# Mutations in a minibinder against a DUF3263 domain-containing protein

The target was a DUF3263 domain-containing protein from Actinomycetes.

Target sequence: MSDEVRDTGDDGPEAPAPEGPVGEPPSGLSERDLSVLAVERRGWSGPGAKERAIREQLDMSPTRYYQLLNALLDDPRALAHDPVTVNRLRRRRDAQRARR

Starting binder sequence: SYEVRRELRELERKLRDLREEIKRDDINELFLEFTYRYLNEAMRELERLKRMDDGEAARYLEEFKEKVEDLIDSYDEGREAQNQ

Folding the sequences together gives this model.
Amino acid sequence: MSDEVRDTGDDGPEAPAPEGPVGEPPSGLSERDLSVLAVERRGWSGPGAKERAIREQLDMSPTRYYQLLNALLDDPRALAHDPVTVNRLRRRRDAQRARR
Amino acid sequence: SYEVRRELRELERKLRDLREEIKRDDINELFLEFTYRYLNEAMRELERLKRMDDGEAARYLEEFKEKVEDLIDSYDEGREAQNQ
């Protein structure tokens, strides 16, 4: 038995270690948050198509989706990550508030 | 034809009713804004169809009816879910 080393104490080959903790995105946003922003970057042929994508691809009710989206618009990490999308949606939210 | 014009008037009534519902609704602002954008697009398409002659308008009528129905159904479902 080579009980000394797994091949001569040559521990030289490093075990590749994962960089940082799994599931910590660089933006600080969750994977779900990023998916919501990605849905908003797309164009949709109609509301039904968007709703189906939210339910099927994000596994999320439209109610939960728009609650998360509203919170994302006030999150500085989302603004830093995708300022074009966040600013566009903030303008739309402002326009809706003014239309009331 | 007369039937095409009658159907366009009915679709216009449905879109106007939806517009009034959205104005009174107090649910999520982004959902309302999203719905309002597609409502406005549907209203613009309706006006385009109204300017066509009956034969030309008839070519698009079924697809437009499906679009209006999709918009209304999506709004009704989203509103019900948020009120629960």

All structures and effects on binding came from a prediction model and its assessment of the interface, not from measurement.

## Trial 1: E29Y/F31S/Y38F

Predicted binding was much weaker with E29Y/F31S/Y38F than with the starting design. Originally, binder E29 formed a salt bridge with target R97, binder F31 lay against target Y66, and binder Y38 hydrogen-bonded to the backbone of target W44. The mutations removed a charge, a ring and a hydroxyl, any of which may have mattered, but the model could not place the variant reliably.

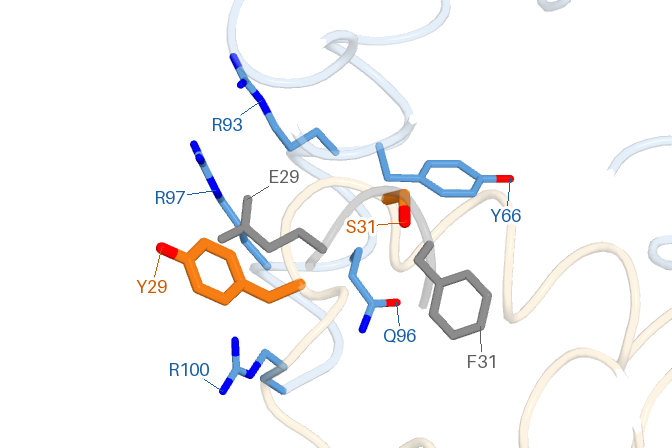
E29Y/F31S overlaid on the earlier pose near target Y66, R93 and R97, with old side chains gray, new ones orange and target residues blue. Each close-up shows one of several predicted models, with close polar atoms joined by dashes; the text follows the consensus of the predictions, so the two can differ.

## Trial 2: F34W/L71F

F34W/L71F was predicted to destabilize the complex greatly. Binder F34 and L71 had both touched target P47. Enlarging both at once may have crowded that site, although no dependable pose emerged to show it.

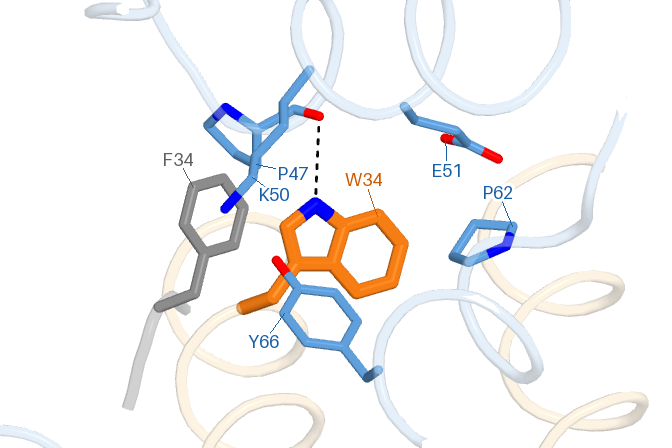
F34W beside target P47, K50 and Y66.

## Trial 3: I22Q/A81T

I22Q/A81T scored as inferior to the starting design. Binder I22 had no persistent target contact, and binder A81 only grazed target T63. The variant's placement was uncertain, and the contacts did not explain the decline.

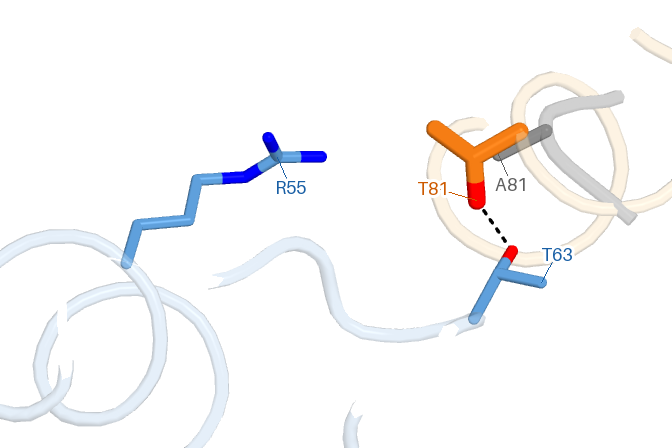
A81T near target R55 and T63.

## Trial 4: E33A/R37G/S74E

By the model, E33A/R37G/S74E made the design less likely to bind. Binder E33 and R37 had contacted target R92, while binder S74 hydrogen-bonded to target E51 and the backbone of target G48. No reliable pose was found, but the new glutamate might have repelled target E51, and glycine could have loosened the binder's second helix.

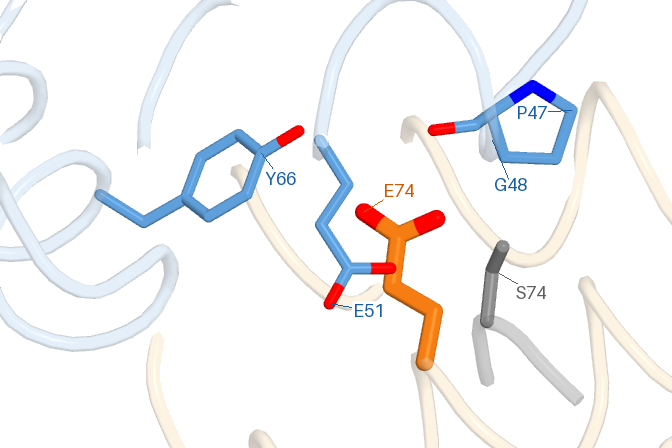
S74E with target P47, G48 and E51.

## Trial 5: F34W/R37Q/Y38M

F34W/R37Q/Y38M strengthened predicted binding and gave the best design so far. The pose shifted. Whereas binder F34 had touched target P47 and K50, the larger W34 spanned target P47, E51, P62 and Y66 and hydrogen-bonded to the P47 backbone. Binder Q37 rested on target P47, replacing an arginine that had sat near the like-charged target R92. Binder M38 gave up the tyrosine's hydrogen bond and covered target P47 and G48.

Broader packing and reduced repulsion plausibly contributed, though no mutation was isolated. Since F34W also appeared in trial 2, its value seemed to depend on the accompanying changes.

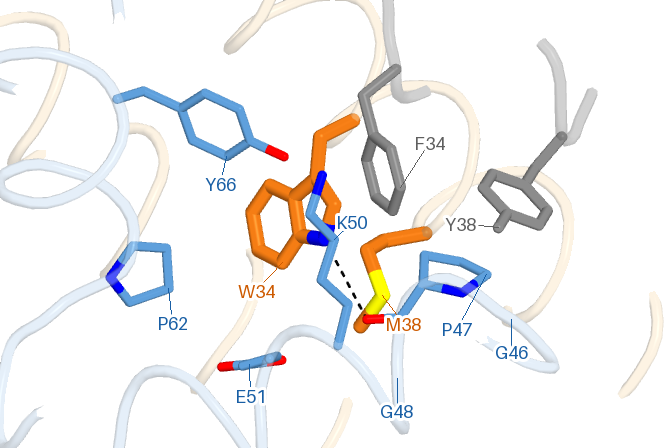
F34W/Y38M among target P47, G48, E51, P62 and Y66.

## Trial 6: E29Q/F31I/M38I

Relative to the best design so far, E29Q/F31I/M38I was predicted to be strongly deleterious. It removed the charge paired with target R97 and put branched isoleucines where a ring had met target Y66 and a flexible methionine had met target P47 and G48. Poorer shape matching was possible, but the variant had no trustworthy pose.

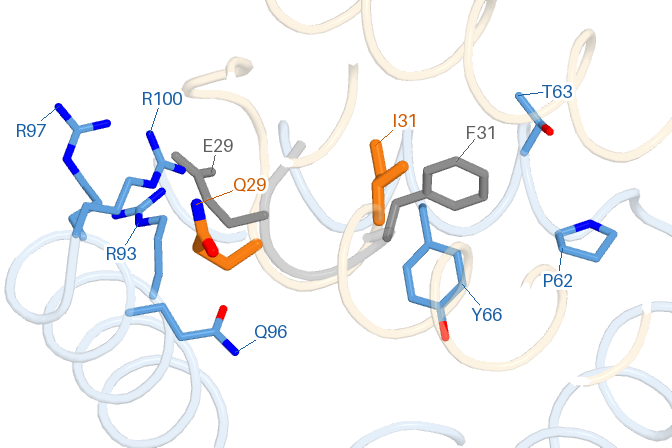
E29Q/F31I near target Y66, R93 and R97.

## Trial 7: E29L/A81E

E29L/A81E was predicted to stabilize the complex and was carried forward. Binder L29 lacked the salt bridge to target R97 but still lay along target R93, Q96 and R97, and now reached R100. Binder E81 packed against target T63 and Q67, which alanine had only brushed, and hydrogen-bonded to Q67. Binder E33 also gained a hydrogen bond to target Q96. Either leucine's fit against the arginines' aliphatic segments or the added hydrogen bonds could have accounted for the gain.

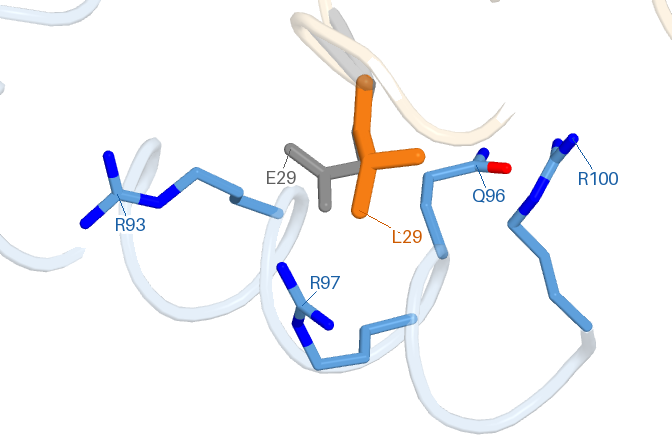
E29L alongside target R93, Q96, R97 and R100.

## Trial 8: L29P/G78A

L29P/G78A was superior by the score and became the best design so far. The contacts offered little explanation: binder P29 touched only target R93 and R97, and binder A78, like the glycine before it, scarcely reached target T63. Proline often suits the start of a helix, where P29 sat, and alanine favors helices more than glycine does, so the pair may have steadied the binder's second and third helices.

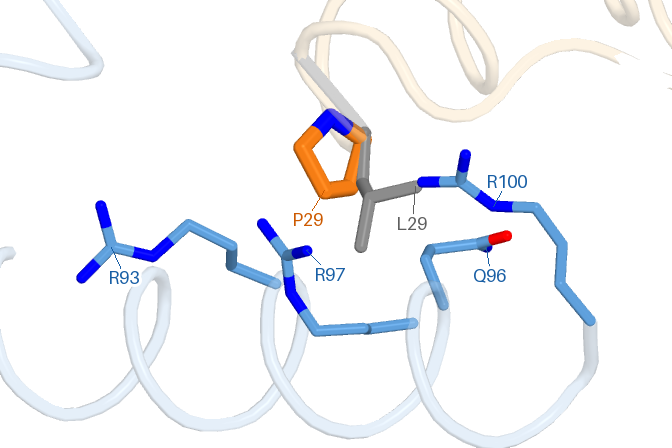
L29P facing target R93 and R97.

## Trial 9: K14A/I22V/E33D

Predicted binding weakened with K14A/I22V/E33D. The shorter binder D33 kept the salt bridge to target R92 but lost the hydrogen bond and packing with target Q96. That loss was one possible cause, though binder positions 14 and 22, which had no lasting target contacts, could have acted through the fold.

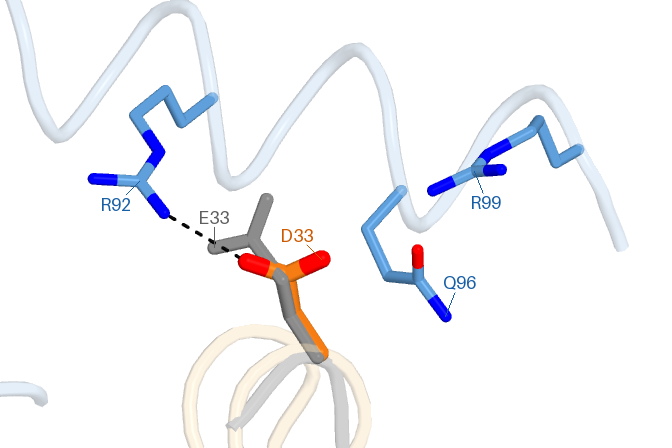
E33D with target R92, Q96 and R99.

## Trial 10: P29E/W34Y

The model rated P29E/W34Y much less likely to bind. Binder E29 regained its salt bridge to target R97. Binder Y34 touched the same residues as tryptophan but lacked the hydrogen bond to the backbone of target P47. Losing that bond, the proline or both apparently outweighed the restored charge pair.

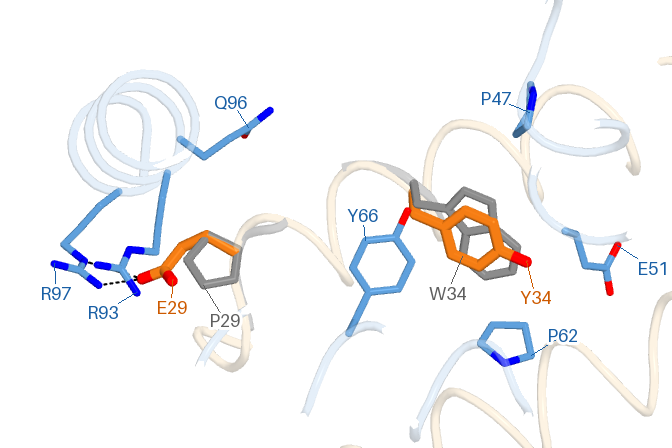
P29E/W34Y near target P47, Y66 and R97.

## Trial 11: P29E/Q37R/M38F

P29E/Q37R/M38F scored far below the best design so far. In a shifted pose, binder E29 again paired with target R97, while binder R37 brought a positive charge back near target R92. Binder F38 lay on target S45, G46 and P47, and binder L30 moved from target L89 and R92 toward L69, N70 and L73. Repulsion and displaced packing were plausible causes.

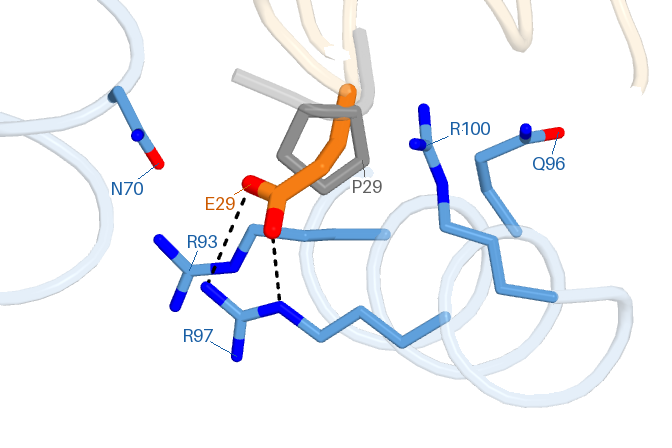
P29E beside target R93 and R97.

## Trial 12: E10R/E33D/A42G

E10R/E33D/A42G was predicted to be roughly neutral and was not retained. Binder positions 10 and 42 made no consistent target contact, and binder D33 again held target R92 while losing Q96. Aspartate thus appeared tolerable in this combination, suggesting that E33D alone did not explain trial 9.

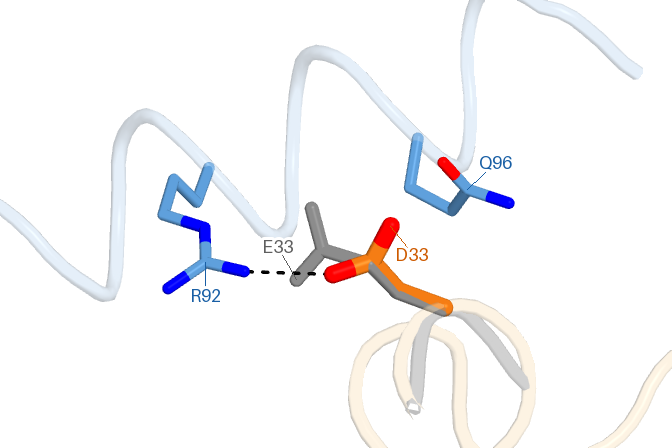
E33D next to target R92 and Q96.

## Trial 13: F31L/E77L

A large drop in predicted binding followed F31L/E77L. Binder L31 still met target Y66 and binder L77 still met target T63, but binder E33 lost its contacts with target Q96. These modest changes did not readily explain so large a drop. Leucine may have been a poor substitute for an aromatic ring against tyrosine, or for a polar group beside threonine.

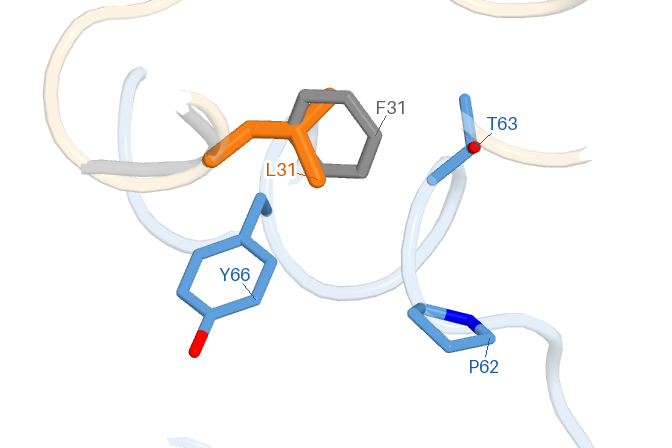
F31L near target P62, T63 and Y66.

## Trial 14: I27R/L30M/M38S

I27R/L30M/M38S was predicted to be highly deleterious. Binder I27, in a loop, had no stable target contact, whereas binder L30 had nestled among target Y66, L89, R92 and R93. Methionine may have fitted there less well, and serine offered little to cover target P47 and G48. Without a credible pose, both explanations remained tentative.

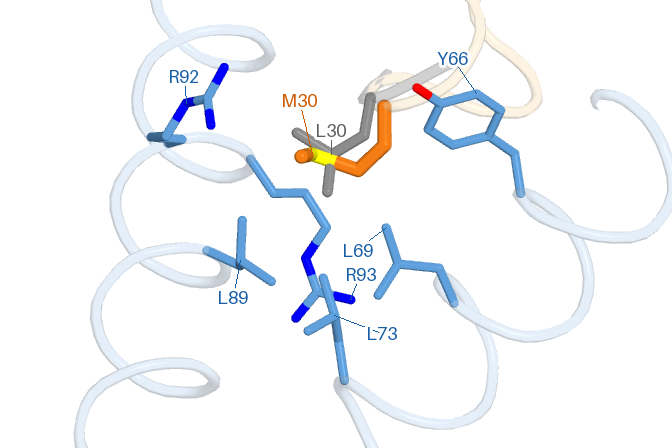
L30M amid target Y66, L89, R92 and R93.

## Trial 15: L30W/E77F

L30W/E77F was far inferior by the score. The binder adopted a different pose, with its W30 against target E51 and P62 and its F77 against target Y66, L73, R92 and R93. Tryptophan may have been too bulky for the leucine's site, or the new phenylalanine may have competed for it.

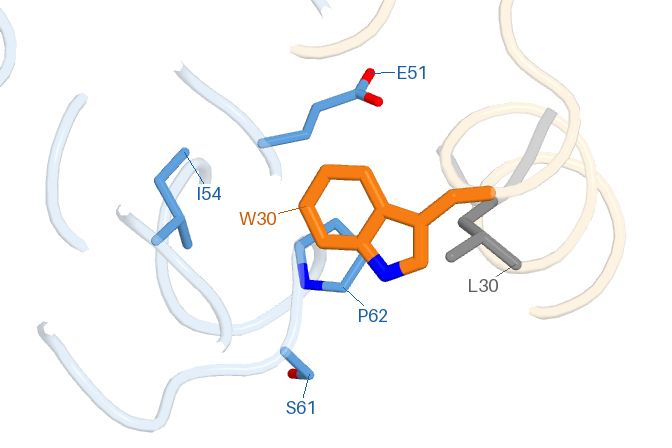
L30W near target E51 and P62, with the old binder overlaid on the new pose.

## Trial 16: P29E/W34F

P29E/W34F was predicted to destabilize the complex. Binder E29 recovered the salt bridge to target R97, but binder F34 lacked tryptophan's hydrogen bond to target P47 and its contact with target P62. As in trial 10, the loss of tryptophan could not be separated from the loss of proline.

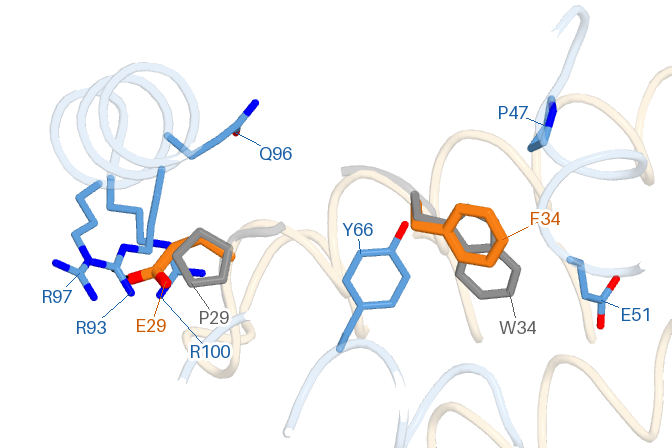
P29E/W34F with target P47, E51, Y66 and R97.

## Final design

The best design overall came from trial 8 and carried E29P/F34W/R37Q/Y38M/G78A/A81E. Its predicted binding was far stronger than that of the starting design, and its interface was modelled with confidence.

Final binder sequence: SYEVRRELRELERKLRDLREEIKRDDINPLFLEWTYQMLNEAMRELERLKRMDDGEAARYLEEFKEKVEDLIDSYDEAREEQNQ

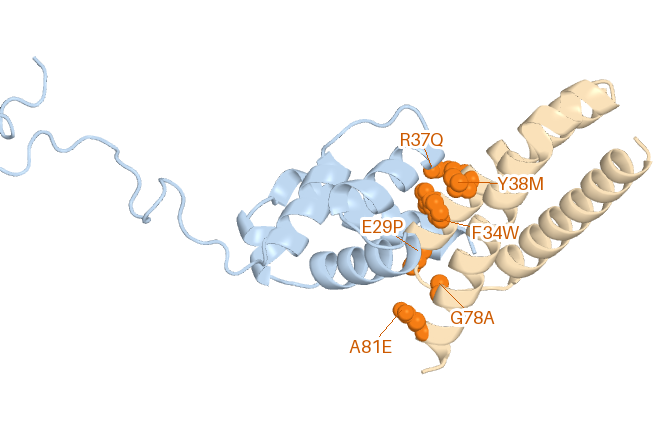
The whole final complex, with the target pale blue, the binder pale orange and side chains that differ from the start as orange spheres.

## What the predictions favored

The binder's second helix carried most of the interface. The predictions favored tryptophan at position 34, bridging target P47 and Y66 and donating a hydrogen bond to the P47 backbone, together with neutral Q37 and flexible M38 over the same proline. They also favored keeping binder L30 between target Y66 and L89, aromatic F31 against target Y66, and an acid at position 33 for target R92. At binder position 29, designs with leucine or, better, proline were preferred despite lacking the salt bridge to target R97. Binder N28 supported the contact with target Y66, and binder S74 and E77 met target T63.

Changes to avoid, by the model, included arginine at binder position 37 near target R92, bulky aromatics at 30 and 77 together, simultaneous enlargement of 34 and 71, and loss of the ring at 31. Because every trial combined mutations, these preferences were inferred from combinations and were not established for single residues.